Interviewer: A helical proline sits amid the hydrophobic side chains of this site on ribulose-phosphate 3-epimerase from Eubacteriales, with charged residues nearby.

The target sequence is: MKNIISASMLASDLTNIEKEIRRTENAQVEWLHIDVMDGVFVDNITYGNNVVAAMRKVSDIYFDTHLMVTDPTKLIPLFAKAGSNMLTIHLESNGNTEENLRAIRENGMNAGLAIKPATDWKEVIPYLPLCDMVLVMTVEPGYGGQGFIPQCADKVAMLRKYCDENGFDKMNIQVDGGINTATAATVKDAGANVLVAGTYLFRAEDMKTAADAIR

The starting minibinder is: SDEEDAAEDRRLAARAAALNEDQLREAIIGALQNISGGRADKEANRELFGEKDEPRLRRTLKNFMRYISGQYPPAEAHRIIRRILEEAAQ

How do they meet?

Designer: That proline is the target's Pro126, and binder helix 4 lies across it. Helix 3 reaches the target's Ile125 and Tyr162, while helix 2 and the following loop meet the stretch from Asp164 to Asp169. The binder has 90 residues, so every higher number here belongs to the target. However plausible they seem, all these structures and binding effects are computed, not measured.

Interviewer: Binder Arg66, in helix 4, rests against the target's like-charged Arg102. What does R66S do?

Designer: It comes out behind the start in the prediction. Ser66 hardly reaches Arg102, although binder Asn63 gains a hydrogen bond to that arginine and Arg56 meets Pro126. The lost packing probably costs more than relief from repulsion returns.

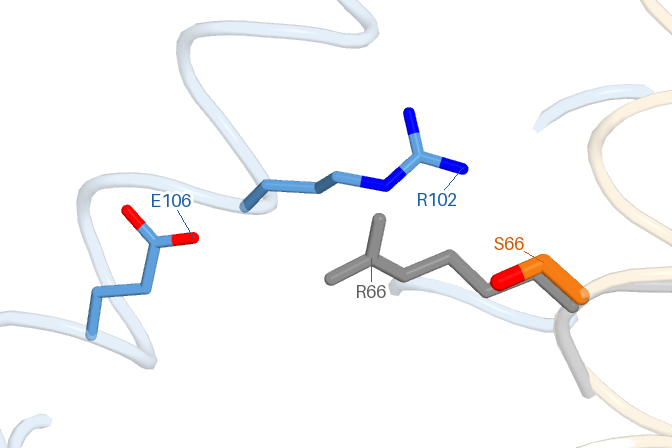
R66S near target Arg102 and Glu106, with the old side chain gray, the new one orange and target residues blue. The close-ups each come from a single predicted structure, whose polar contacts are dashed; the text counts only contacts that most of the models share.

Interviewer: What about F49Y, N63W and F64L together? Binder Phe49 touches Ile125, Asn63 hydrogen-bonds to the Pro126 backbone and touches Leu130, and Phe64 covers Pro129.

Designer: The predicted effect is strongly negative, and the binder has no reliable placement. Tryptophan may be too bulky for the space at 63, but the mutations are not separated here.

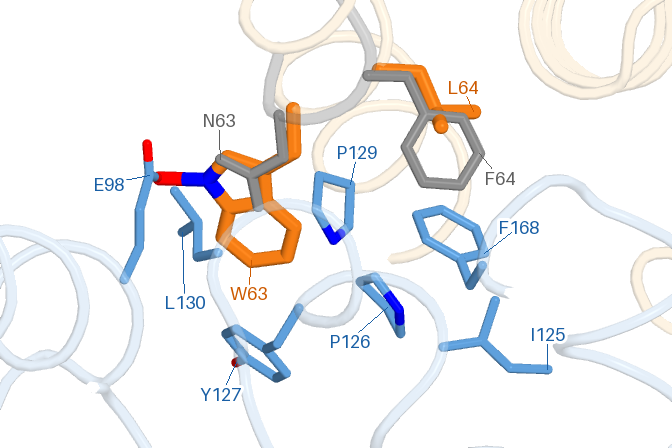
N63W and F64L beside target Pro126, Pro129 and Leu130.

Interviewer: And F64L alone, changing the helix 4 ring on Pro129?

Designer: It is computed to be favorable and becomes the current lead. Leu64 still touches Pro129, and binder Ala40 gains a backbone-to-backbone hydrogen bond with Glu165. The smaller side chain may let the binder settle differently. This also points to F49Y, N63W or the combination as the previous variant's problem.

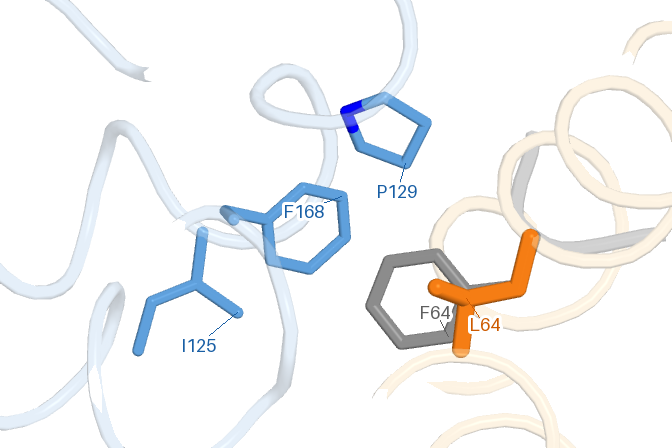
F64L with target Ile125, Pro129 and Phe168.

Interviewer: How does R66M fare, replacing the arginine that leans on the target's Arg102?

Designer: It is about level by the score, so the current lead stays. Met66 keeps the packing on Arg102 without the charge. Taken with serine, this suggests that reach matters more here than removing repulsion.

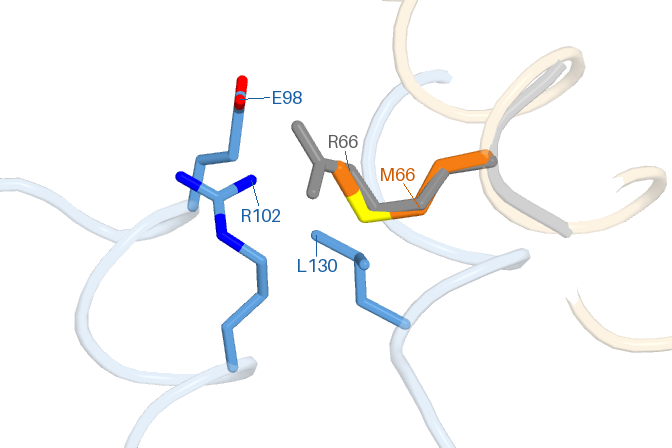
R66M among target Glu98, Arg102 and Leu130.

Interviewer: Consider L32Q, R56K and N63D. Binder Leu32, in helix 2, touches Asn166. Arg56 bonds to the Lys122 backbone and touches Pro126, while Asn63 bonds to the Pro126 backbone and lies against Pro129 and Leu130.

Designer: That variant is far inferior by the score, with no dependable bound structure. Aspartate cannot donate asparagine's hydrogen bond to a backbone carbonyl, which is one possible cause.

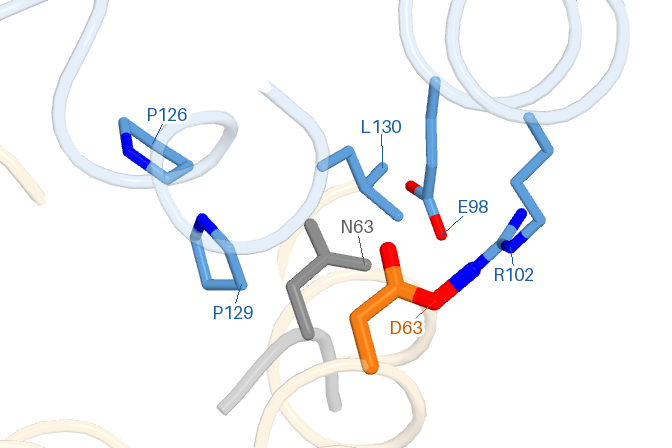
N63D near target Pro126, Pro129 and Leu130.

Interviewer: What follows from I35H, A40N and T60W? In the binder, Ile35 covers Gly167 and Phe168, loop residue Ala40 pairs with the Glu165 backbone, and Thr60 sits on Pro126.

Designer: They are computed to be highly unfavorable, and the docking becomes uncertain. Tryptophan could crowd the proline, or histidine could be too polar for its patch.

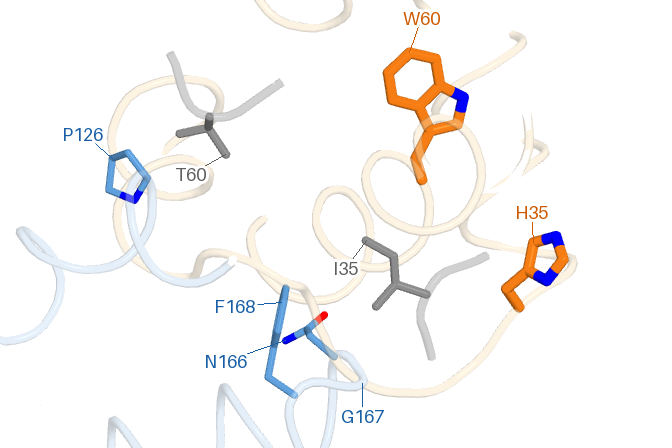
I35H and T60W laid onto the earlier design's pose, with target Pro126, Gly167 and Phe168.

Interviewer: Take L48I, R59H and N63S. Binder Leu48, in helix 3, touches Lys122, Ile125 and Tyr162. Arg59 lies along Pro126 and Tyr127, and Asn63 holds the Pro126 backbone.

Designer: This comes out far behind in the prediction, without a trustworthy arrangement of the chains. Serine may be too short for the backbone bond, and the other mutations reshape side chains used for packing.

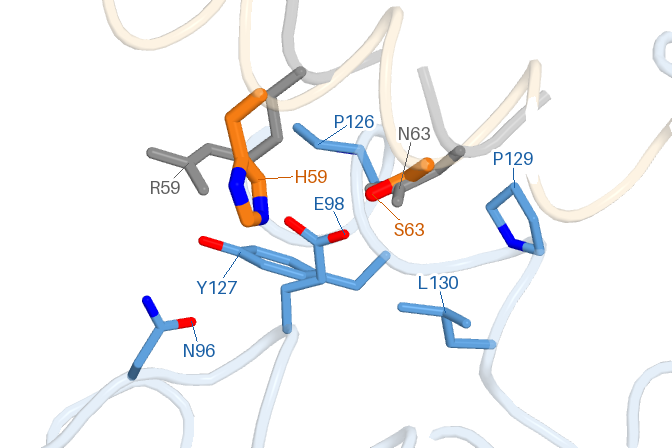
R59H and N63S beside target Pro126, Tyr127 and Leu130.

Interviewer: What of E4D, R15L and N45L? Binder Glu4 and Arg15, in helix 1, have no persistent target contact, while Asn45, in helix 3, hydrogen-bonds to Asn166.

Designer: The predicted effect is large and negative, and no clear binding mode emerges. Leucine cannot make that side-chain bond, so N45L is the natural suspect, though the helix 1 mutations might disturb the binder's own fold.

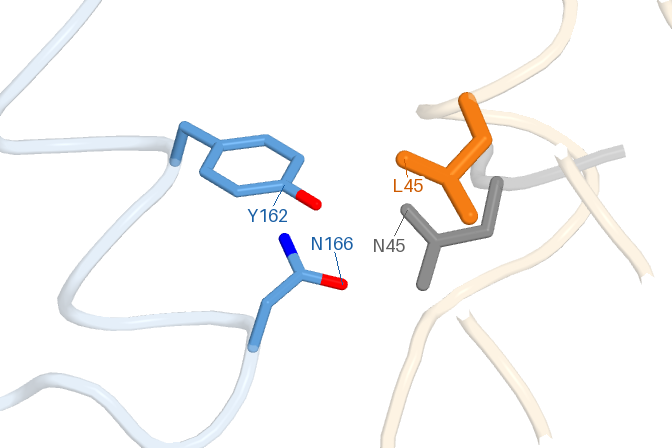
N45L facing target Tyr162 and Asn166.

Interviewer: In the binder's loop, Arg39 bonds to the Asp164 backbone and forms a salt bridge with Asp169. What happens with R39M?

Designer: By the score it is far inferior. This mutation alone leaves the binder's position unresolved. Methionine offers length but neither charge nor a side-chain hydrogen-bond donor, so arginine's polar contacts probably anchor this end of the interface.

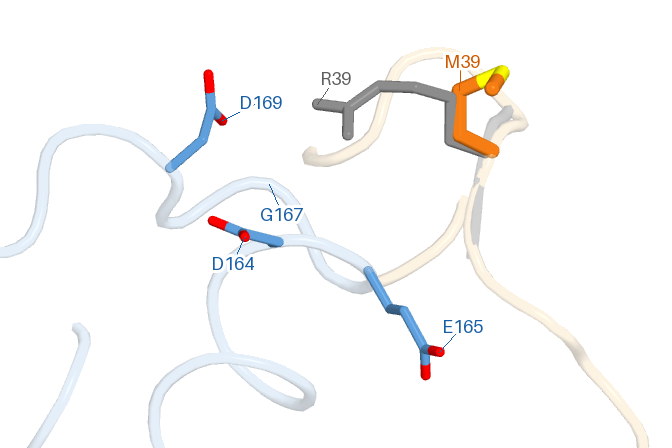
R39M laid onto the earlier design's pose, near target Asp164 and Asp169.

Interviewer: How about S36L, K62R and R66V? Binder Ser36 touches Asn166, Lys62 pairs with Glu98 close to Arg102, and Arg66 rests on Arg102.

Designer: The set is computed to be very unfavorable, and the complex is too uncertain for its contacts to be read. Leucine may not fit where serine does, and valine is both short and a poor helix former.

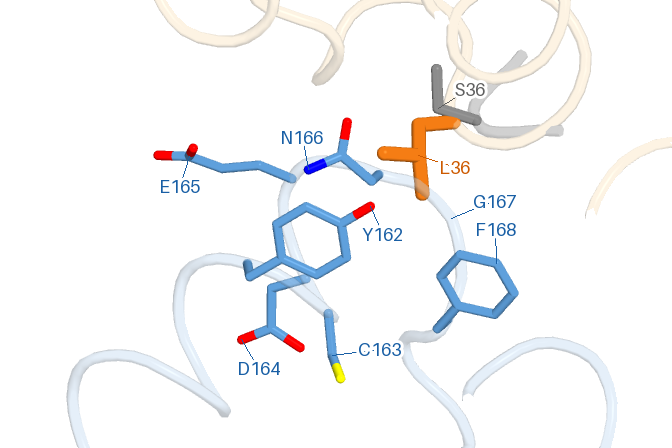
S36L laid onto the earlier design's pose, by target Glu165, Asn166 and Gly167.

Interviewer: And A40K, R56M and K62V? Binder Ala40 bonds to Glu165 through its backbone, Arg56 meets Lys122 and Pro126, and Lys62 has its salt bridge with Glu98.

Designer: They come out a long way behind, with no convincing predicted placement. Valine cannot pair with the glutamate, which may contribute, but nothing isolates it.

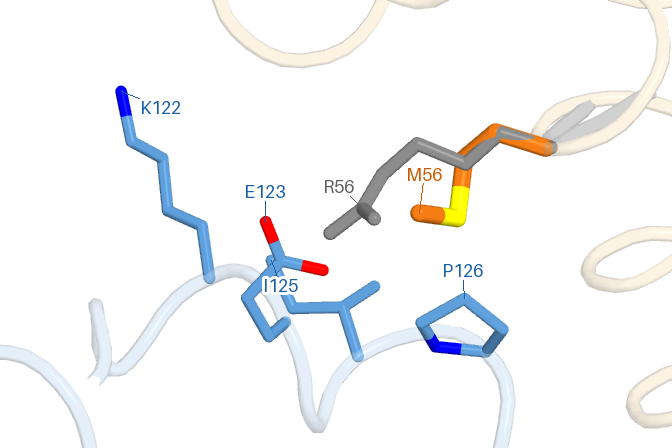
R56M laid onto the earlier design's pose, with target Lys122, Ile125 and Pro126.

Interviewer: What about A40T, R56F and Q71M? Again binder Ala40 meets Glu165, and Arg56 meets the Lys122 backbone and Pro126. Gln71, in helix 4, has no lasting target contact.

Designer: This variant is far superior by the score and becomes the current lead, retaining F64L. Phe56 gives up the backbone bond and lies on Ile125 and Pro126. Thr40 keeps its backbone pairing and adds a hydrogen bond to Asn166, while Met71 makes no steady contact. Binder Lys52 gains a salt bridge with Glu123, and Arg66 stops packing against Arg102. A ring covering hydrophobic surface is an appealing explanation, but the credit belongs to the set.

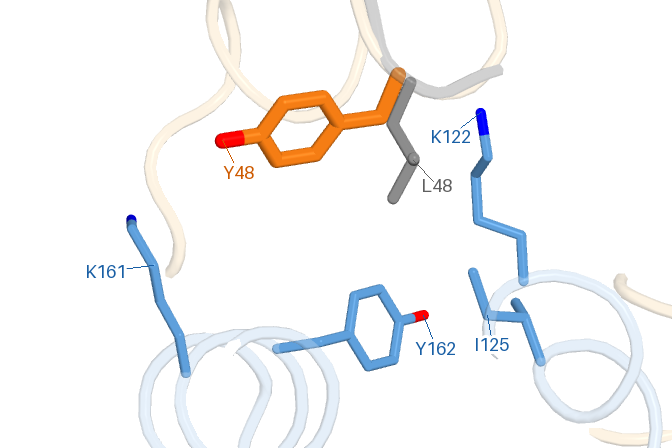
L48Y laid onto the earlier design's pose.

Interviewer: The order needs correcting: before A40T, R56F and Q71M comes another variant of the F64L design, with I35V, R39P and L48Y. Binder Ile35 covers Gly167 and Phe168, Arg39 holds Asp164 and Asp169, and Leu48 touches Lys122, Ile125 and Tyr162. How does it compare with that design?

Designer: Its predicted effect is strongly negative, with no settled pose. Losing Arg39 could suffice, given R39M, and tyrosine may also crowd position 48. None of those mutations is kept, so the current lead carries F64L, A40T, R56F and Q71M.

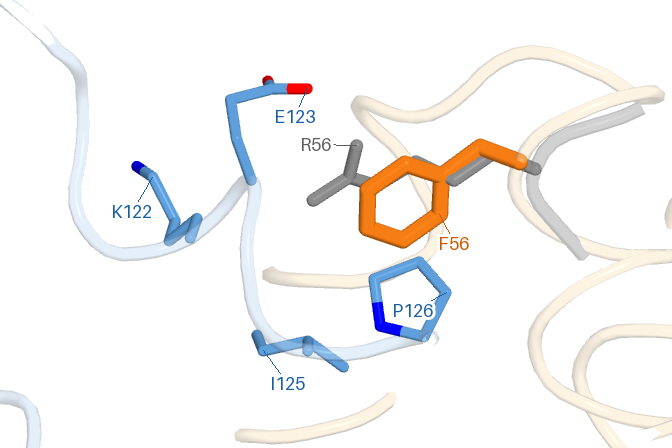
R56F with target Lys122, Glu123, Ile125 and Pro126.

Interviewer: On that lead, what do E4D, R10E and T60A do? Binder Glu4 and Arg10 have no stable target contact, and Thr60 touches Pro126.

Designer: They are computed to be unfavorable. Ala60 still touches the proline, and Arg66 regains its packing on Arg102, so the contacts do not readily explain the decline.

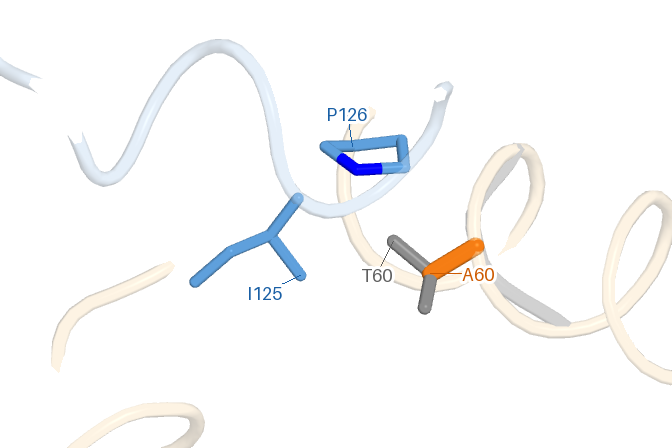
T60A beside target Ile125 and Pro126.

Interviewer: Binder Arg59, in helix 4, now rests on Tyr127. What is the result of R59L?

Designer: It comes out far behind in the prediction. Leu59 touches Glu98, Pro126 and Tyr127, and Arg66 packs against Arg102, but Thr40 trades its hydrogen bond to Asn166 for simple contact. Perhaps the local fit comes at the loop's expense in this background.

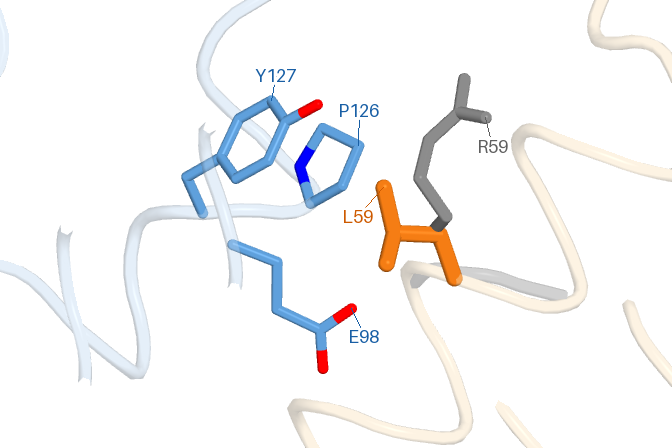
R59L with target Glu98, Pro126 and Tyr127.

Interviewer: Consider T40I, K52T and F56A. Binder Thr40 bonds to Glu165 and Asn166, loop residue Lys52 touches Lys122 and pairs with Glu123, and Phe56 covers Ile125 and Pro126.

Designer: The variant is greatly inferior by the score. Ile40 touches Asn166 without the hydrogen bonds, and neither Thr52 nor Ala56 keeps a steady hold on the target. Leu64 regains contact with Pro129, apparently too little to offset those losses.

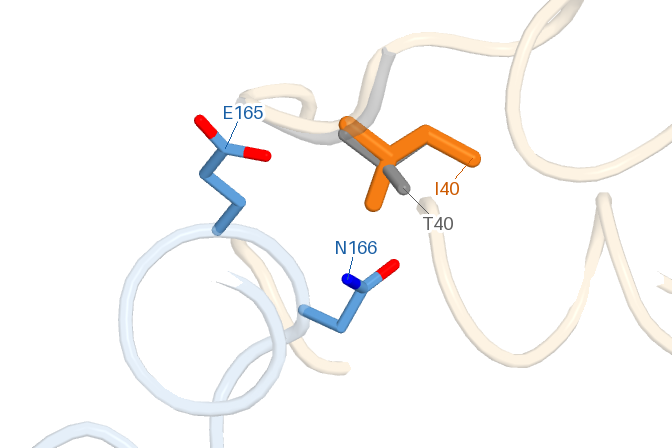
T40I next to target Glu165 and Asn166.

Interviewer: What about L48P, F56Y and T60V? Binder Leu48 lies on Ile125 and Tyr162, Phe56 on Ile125 and Pro126, and Thr60 on Pro126.

Designer: The predicted effect is sharply negative. Pro48 only grazes Lys122 and Ile125. Tyr56 bonds to the Lys122 backbone and keeps Pro126 but leaves Ile125, Val60 stays on Pro126, and Asn63 loses Leu130. Proline probably distorts helix 3, and uncovering Ile125 may add to the cost.

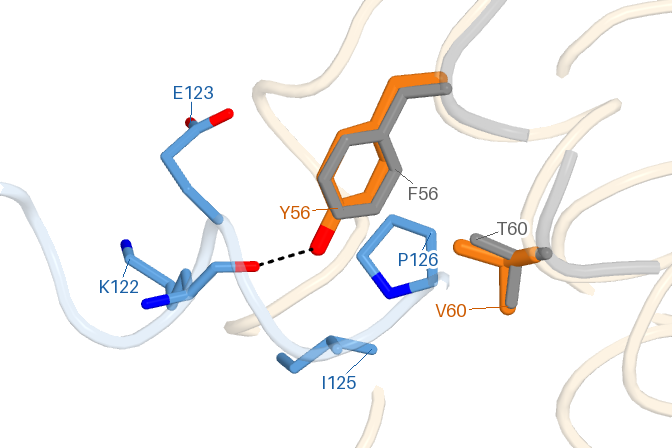
F56Y and T60V near target Lys122, Ile125 and Pro126.

Interviewer: And T40A, R59L and R66Y? Binder Thr40 bonds to Glu165 and Asn166, Arg59 touches Tyr127, and Arg66 now pairs with Glu98 close to the like-charged Arg102.

Designer: This comes out ahead in the prediction and becomes the current lead. Ala40 keeps only the backbone bond, Leu59 touches Glu98, Pro126 and Tyr127, and Tyr66 lies against Arg102 and Leu130. Lys62 adds packing on Glu98, and Asn63 bonds to Arg102. Tyrosine plausibly offers that arginine a broad, uncharged face. Since R59L alone is computed to be very unfavorable, its companions seem either to outweigh it or to change how it fits.

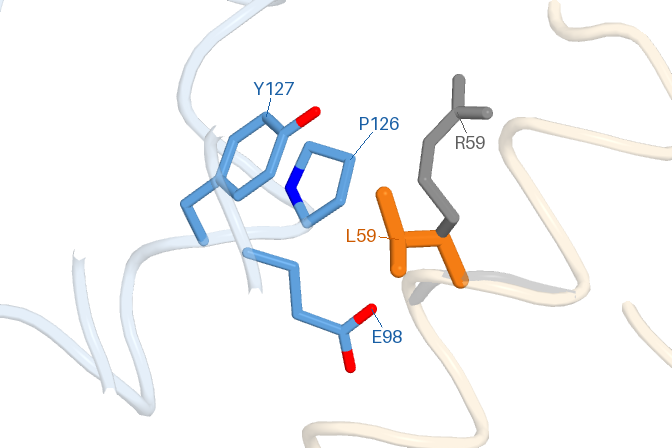
R59L in this combination, beside target Glu98, Pro126 and Tyr127.

Interviewer: Which design stands highest overall?

Designer: That one, far superior to the start by the score and with a confidently predicted interface. It carries R56F, R59L, F64L, R66Y and Q71M, with position 40 back to alanine.

Its sequence is: SDEEDAAEDRRLAARAAALNEDQLREAIIGALQNISGGRADKEANRELFGEKDEPFLRLTLKNLMYYISGMYPPAEAHRIIRRILEEAAQ

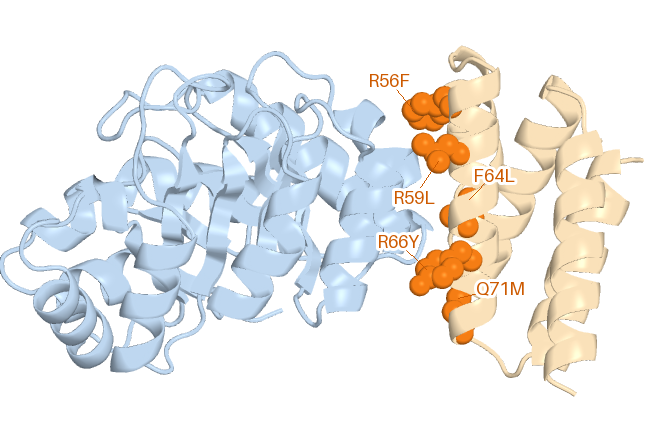
The whole final complex, with the target pale blue, the binder pale orange and side chains that differ from the start as orange spheres.

Interviewer: What does this target want from a binder?

Designer: The predictions favor hydrophobic cover over the target's Ile125 and Pro126, supplied by binder Leu48, Phe49 and Phe56, with a compact Thr60 alongside. They prefer leucine to phenylalanine at 64, and support Leu59 only in company with Ala40 and an aromatic Tyr66 against Arg102 and Leu130.

Around that patch they favor matched polar groups. The clearest case is binder Arg39, reaching Asp164 and Asp169. The best design also has Asn45 bonded to Asn166, Asn63 to Arg102 and the Pro126 backbone, Lys52 and Lys62 paired with Glu123 and Glu98, and the backbone at 40 bonded to Glu165.

They argue against losing arginine at 39 or shrinking 66 to serine. Less certainly, because these mutations come in groups, they disfavor proline in helix 3, bulky residues at 36, 60 or 63, and stripping back the side chains at 52 and 56.